Scientist: The target is a YraN family protein from Bdellovibrionales: MIFLLQKNNWVLEFQRFKTVVAEVDLIFSKDDRIFLIEVKKLNDDWRAFQRVGRNQYFSLQKNLVYLSTRLPAFRFESFVCWVDRLNRISFVRVD

The starting nanobody, numbered sequentially along its chain, is: EVQLVESGGGVVQPGGSLRLSCVASRIISGLYYMAWYRQTPGNQRDWLATITPGGSAAYADSVKGRFTVSRDNAKNTVYLQMNSLRPEDTALYYCRDELREYWGQGTLVTVSS

A model of the two together, with the target as the first chain:
Amino acid sequence: MIFLLQKNNWVLEFQRFKTVVAEVDLIFSKDDRIFLIEVKKLNDDWRAFQRVGRNQYFSLQKNLVYLSTRLPAFRFESFVCWVDRLNRISFVRVD
Amino acid sequence: EVQLVESGGGVVQPGGSLRLSCVASRIISGLYYMAWYRQTPGNQRDWLATITPGGSAAYADSVKGRFTVSRDNAKNTVYLQMNSLRPEDTALYYCRDELREYWGQGTLVTVSS
Repeated sequence: MIFLLQKNNWVLEFQRFKTVVAEVDLIFSKDDRIFLIEVKKLNDDWRAFQRVGRNQYFSLQKNLVYLSTRLPAFRFESFVCWVDRLNRISFVRVD
Repeated sequence: EVQLVESGGGVVQPGGSLRLSCVASRIISGLYYMAWYRQTPGNQRDWLATITPGGSAAYADSVKGRFTVSRDNAKNTVYLQMNSLRPEDTALYYCRDELREYWGQGTLVTVSS
């Protein structure tokens, strides 16, 4: 996943970055855009694929607000990225 | 506990160039999102540019094309290359750690003949 994003000129900023409000799994940037990404692994609990848990959504939204207010020069977007056992990936934008 | 120290300010003629440096002292972790601001007397500090840890940058319209922010993470240093300087660029220039909300003391740039 990281390699594919970097191949498309996305810059890796952080992995497992802790703010005062929550942890973010991955942060990437491209130009004036910053992408907050929560990574979910599809494993024996396949039901996680069908829905984003309230806690994961809350943490991502907390950091979206926290970071965007401190970095107003950048446009923030947030995603949940699903990774299966064969390392196939799916991105879902989270509003 | 983080101290930011700007340097490189001075007096320069219109059309000239200066390179400002901002070095962090007494930190164990690297610099995060670093920004440059400037201030003239009686005015609020104006945002100029912000650079991400990975090197992506955003600029204010007033300096886009003339100023370039860069960083050397090994040295915990952020730079502001200022080209084509004008008298209205005369100000006290500050660096800031945007997430930790630390300010440097400032370095004075004067553009005059």

Colleague: All the complexes here are modelled, so structures and binding outcomes alike are predictions, not measurements.

Scientist: What does G54A do in the binder's CDR2?

Colleague: It is predicted to be harmless, but no help. Gly54 forms a backbone hydrogen bond to the target's Glu13, on a strand. Alanine keeps that bond and also rests against Glu13, with no evident benefit. The parent sequence, meaning the best design so far, keeps glycine.

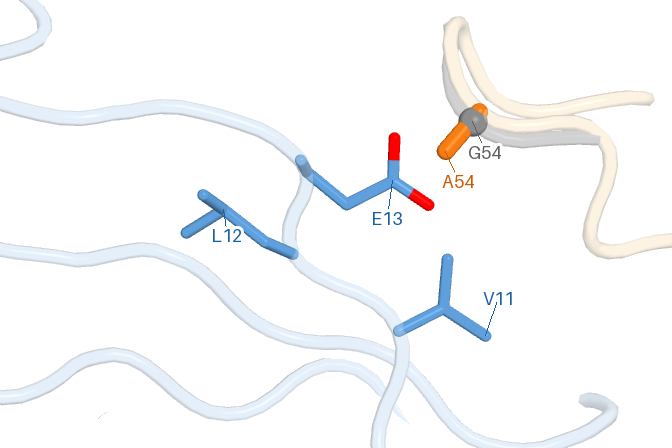
G54A near target Val11, Leu12 and Glu13, with the old residue gray, the new one orange and the target's residues blue. These views use one predicted model apiece and draw its polar contacts as dashes; a bond that most other predictions lack is treated as absent in the text.

Scientist: And Y33R, in CDR1?

Colleague: That variant is far less likely to bind, by the model. Tyr33 lies against the target's Phe14 and Leu71, whereas with arginine the binder has no reliable placement. A charged group is probably costly to bury among those hydrophobic side chains. Tyrosine stays.

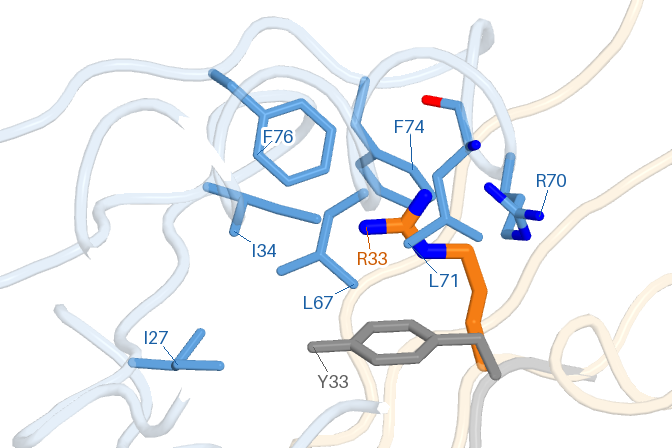
Y33R laid onto the parent's pose, with target Ile34, Leu67, Arg70, Leu71 and Phe74.

Scientist: How does P53T fare in CDR2?

Colleague: Predicted binding is about the same. Threonine gives up proline's contact with target Phe14 and makes a backbone hydrogen bond to Glu13, while the binder's Tyr33 now touches target Glu13 and Ile34. These changes may offset one another, and the mutation is not kept.

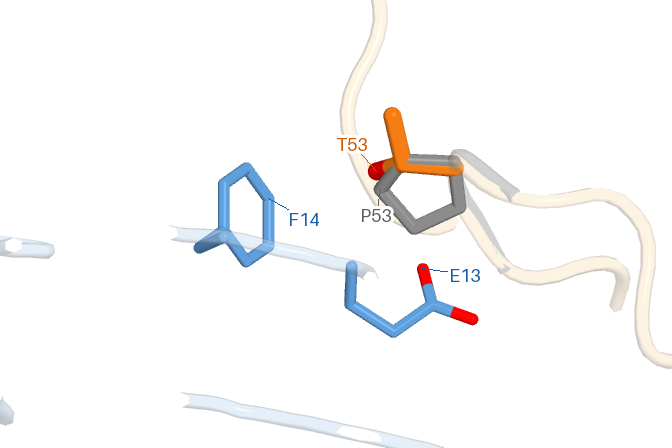
P53T beside target Glu13 and Phe14.

Scientist: What about G54D?

Colleague: It is a large predicted loss. Glycine's backbone bond to target Glu13 gives way to a complex too uncertain to interpret. Since alanine is tolerated here, the likely trouble is aspartate's negative charge so near the glutamate, perhaps together with its size. Glycine remains.

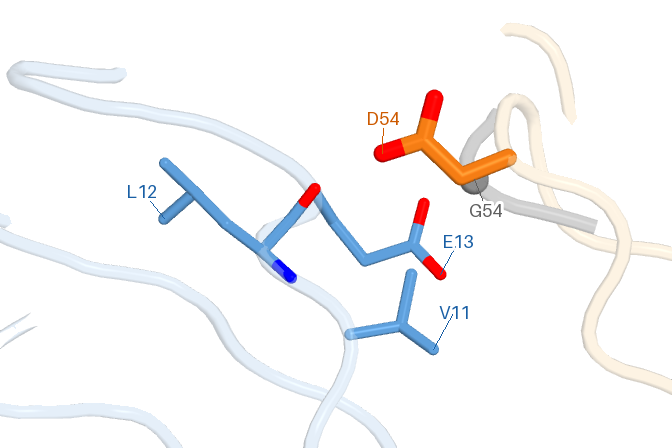
G54D with target Val11, Leu12 and Glu13.

Scientist: Suppose CDR1 and CDR3 change together, with Y33I/E98N?

Colleague: The pair is predicted to be neutral. Isoleucine meets target Phe14 and Leu71, as tyrosine does. Asn98 retains glutamate's contact with Leu71 and adds a hydrogen bond to the backbone of target Arg70, in a helix. A ring at binder position 33 seems dispensable in this combination, though one mutation could be compensating for the other. Neither is carried forward.

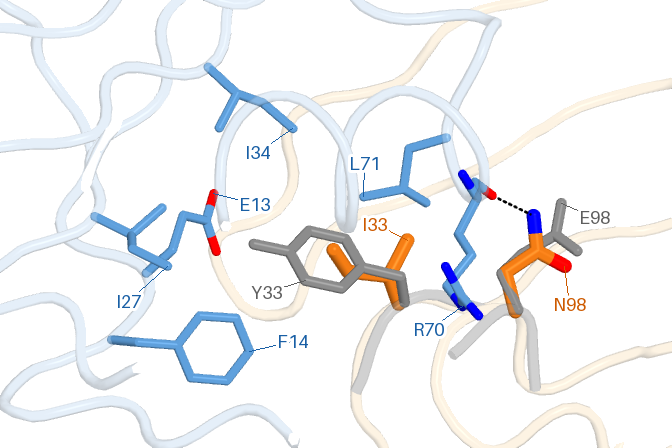
Y33I/E98N among target Phe14, Ile34, Arg70 and Leu71.

Scientist: What happens with A58V/L99G, in CDR2 and CDR3?

Colleague: This is a much poorer predicted binder, and it is dropped. In the parent sequence, Ala58 touches target Phe74, while Leu99 nestles among target Phe17, Leu67, Arg70 and Leu71. The variant finds no convincing way to sit on the target. Glycine plausibly empties that largely hydrophobic site and loosens CDR3, but this pair alone cannot assign the blame.

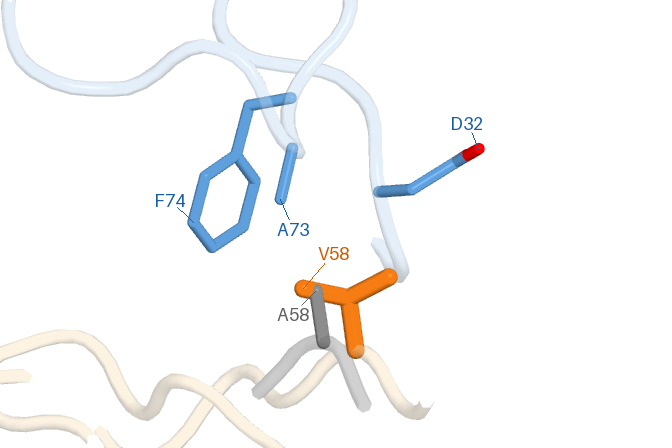
A58V near target Asp32, Ala73 and Phe74.

Scientist: Does T50S, in CDR2, make a difference?

Colleague: Binding is about as likely as before, by the model. Threonine and serine both contact Phe74 in a target loop, which suggests that threonine's extra methyl group contributes little. The parent sequence is unchanged.

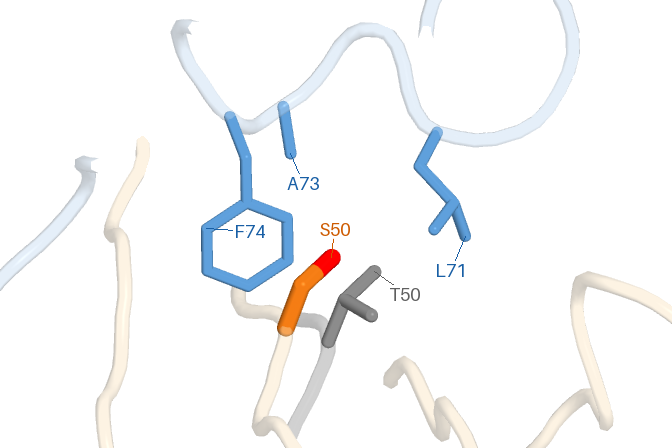
T50S with target Leu71, Ala73 and Phe74.

Scientist: And E98Q, in CDR3?

Colleague: There is no real predicted gain or loss. Glutamine leans on target Leu71 just as glutamate does. The two have similar shapes, so this contact apparently does not depend on charge. The binder keeps Glu98.

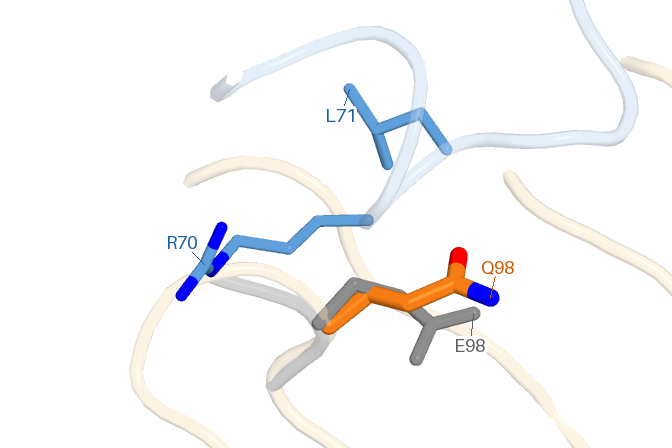
E98Q beside target Arg70 and Leu71.

Scientist: What about the same exchange further along CDR3, E101Q?

Colleague: That one is predicted to be helpful, and it joins the parent sequence. Glu101 forms a salt bridge with target Arg70, and Gln101 replaces it with a hydrogen bond. The contacts alone don't explain the gain. One possibility is that a neutral amide sheds its surrounding water more cheaply than a carboxylate while still engaging the arginine.

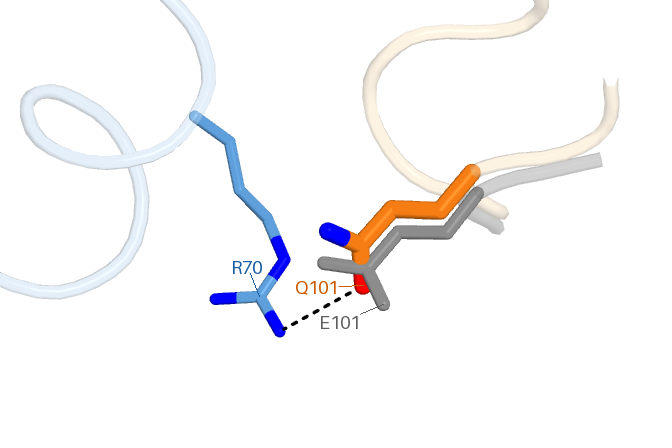
E101Q beside target Arg70.

Scientist: With Gln101 in the binder, how does Y33R fare?

Colleague: It is again predicted to be very harmful. Tyrosine covers target Phe14 and Leu71, but the arginine variant has no dependable bound arrangement. The change in CDR3 does not appear to make this nonpolar patch any more welcoming to a charge, and Tyr33 stays.

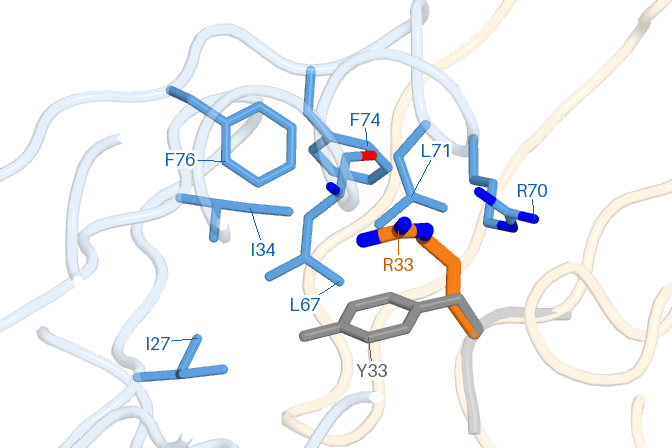
Y33R superimposed on the parent's pose, near target Ile27, Ile34, Leu71 and Phe76.

Scientist: What does P53F do?

Colleague: It makes a better predicted binder. Phenylalanine preserves proline's contact with target Phe14 and adds a backbone hydrogen bond to Glu13. Over in CDR3, the binder's Leu99 also gains a backbone hydrogen bond to target Arg70. Unlike proline, phenylalanine has a backbone NH to donate, and its ring suits an aromatic neighbour, which may be why it can make both local interactions. The parent sequence now carries P53F/E101Q.

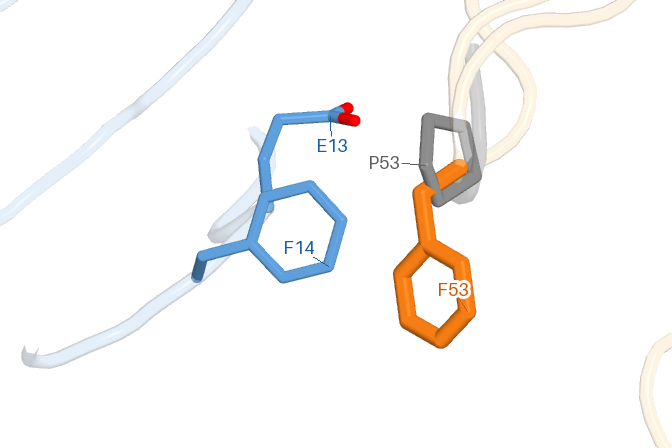
P53F with target Glu13 and Phe14.

Scientist: How about Y32L, in CDR1?

Colleague: It comes out as a comparable predicted binder. Leucine takes over tyrosine's contacts with target Phe14 and Phe17, and the binder's neighbouring Tyr33 picks up a contact with target Glu13. Hydrophobic surface seems to matter more here than the ring or hydroxyl. With no advantage to the change, Tyr32 is retained.

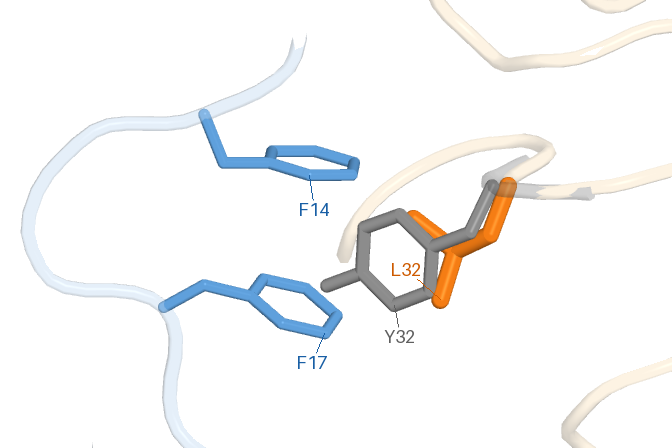
Y32L near target Phe14 and Phe17.

Scientist: And if position 53 changes again, with F53T?

Colleague: Binding becomes less likely, by the model. Threonine holds the backbone bond to target Glu13 but loses Phe14, and the binder's Leu99 loses its bond to target Arg70. New contacts from binder Tyr33 to target Glu13 and Ile34 do not make up the difference. This fits threonine merely matching proline earlier: the bond to Glu13 seems insufficient without a side chain against Phe14. Phe53 stays.

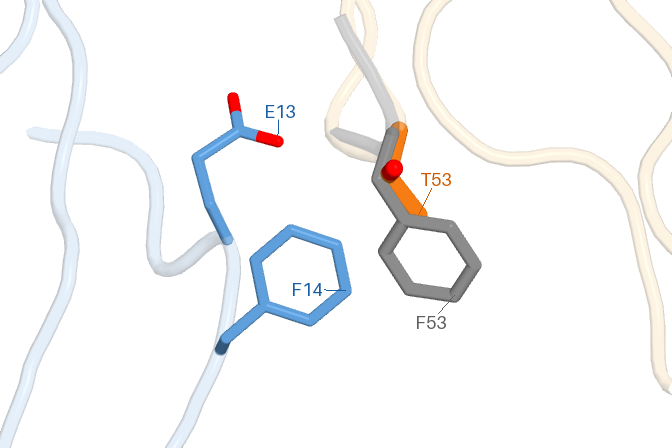
F53T beside target Glu13 and Phe14.

Scientist: What comes of G54F, next door?

Colleague: A predicted loss, so it is set aside. The backbone bond to target Glu13 survives, and the ring adds contacts along the strand with Val11, Leu12 and Glu13. Those contacts don't account for the decline. A bulky residue may strain a loop shape that glycine adopts easily.

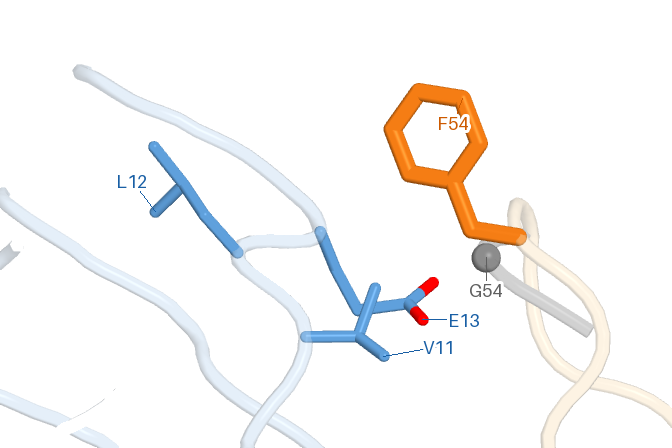
G54F alongside target Val11, Leu12 and Glu13.

Scientist: Back in CDR1, what about Y33L?

Colleague: The predicted loss is large, and the mutation is discarded. Where tyrosine sits against target Phe14 and Leu71, leucine leaves the binder without a trustworthy position. Isoleucine is tolerated in Y33I/E98N, on an earlier parent sequence, so being hydrophobic is evidently not enough. Side-chain shape or the surrounding mutations probably matter too.

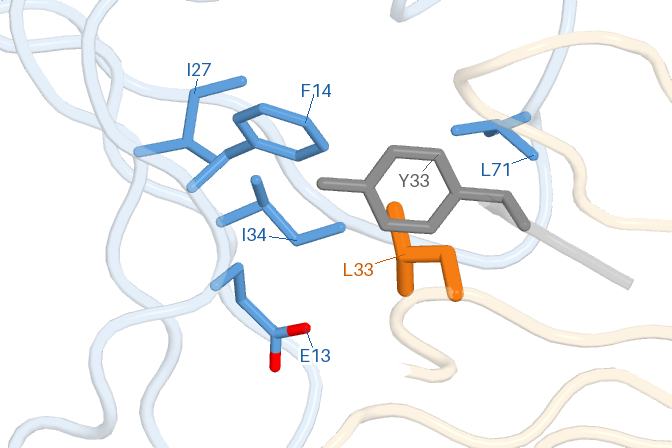
Y33L among target Glu13, Phe14, Ile34 and Leu71.

Scientist: How does G54H compare with the parent sequence?

Colleague: It is a poorer predicted binder. Histidine keeps glycine's backbone bond to target Glu13 and presses against Val11 and Glu13, while the binder's Ala58 gains a contact with target Ala73. As with phenylalanine, touching more of the target brings no reward, which suggests that a ring fits this part of the loop poorly. Gly54 is kept.

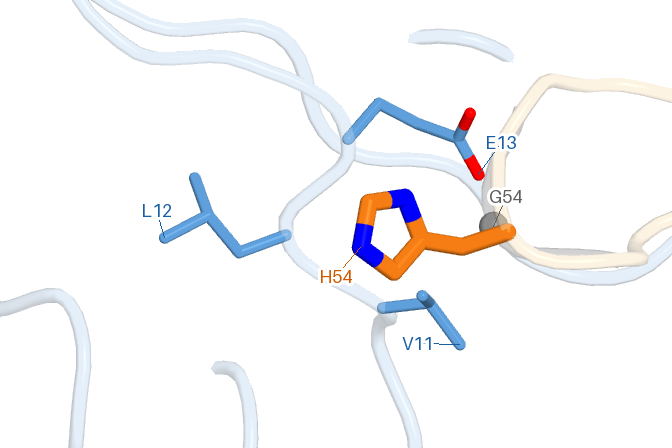
G54H near target Val11, Leu12 and Glu13.

Scientist: What is the result of Y33F/A58V?

Colleague: It is a predicted gain, and both mutations are kept. Phe33 maintains tyrosine's contacts with target Phe14 and Leu71 and also reaches Ile34. Val58 stays against target Phe74, as alanine does, and extends to Asp32. Losing the hydroxyl may suit the nonpolar patch, and valine may fill more space at the target's loops, but neither mutation appears alone, so the credit belongs to the pair. Valine's presence here does point toward L99G as the likelier problem in A58V/L99G.

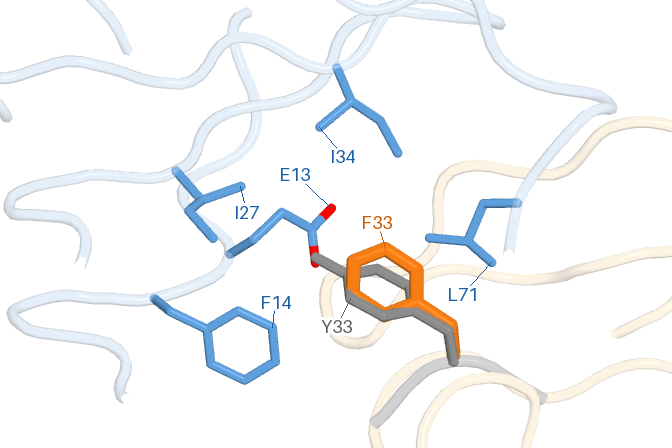
Y33F among target Glu13, Phe14, Ile27, Ile34 and Leu71.

Scientist: Which design is best overall?

Colleague: The one carrying Y33F/P53F/A58V/E101Q. It is a far better predicted binder than the starting nanobody, though confidence in its modelled interface is only moderate. Its sequence is: EVQLVESGGGVVQPGGSLRLSCVASRIISGLYFMAWYRQTPGNQRDWLATITFGGSAVYADSVKGRFTVSRDNAKNTVYLQMNSLRPEDTALYYCRDELRQYWGQGTLVTVSS

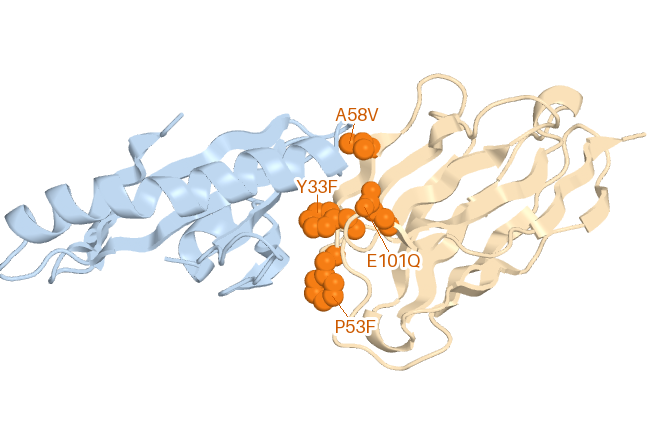
The whole final complex, with the target pale blue, the binder pale orange and the side chains that differ from the start as orange spheres.

Scientist: So what does this target want from a binder?

Colleague: The predictions favor hydrophobic cover for the target's Phe14, Phe17 and Leu71. On the binder, that means tyrosine or leucine at 32, phenylalanine at 53, and probably leucine at 99, reaching onto the helix. At 33 an aromatic ring is the most dependable choice, with phenylalanine doing best in company with valine at 58. That valine, Trp47 and a small residue at 50, either threonine or serine, cover the target loop bearing Ala73 and Phe74.

Around this core, they favor neutral hydrogen-bonding groups. The binder's Thr52 and its backbone at 53 and 54 engage target Glu13, binder Ser56 meets target Ser29, and glutamine at 101 is preferred to glutamate opposite target Arg70. Position 98 accepts either of those two. Trp47, Thr52 and Ser56 are never varied, so their value is inferred from contacts alone.

The predictions argue against arginine or leucine at binder position 33, against trading Phe53 for threonine, and probably against removing the side chain of Leu99. Position 54 is best left small and uncharged, as glycine or alanine, avoiding rings and especially aspartate next to the target's Glu13.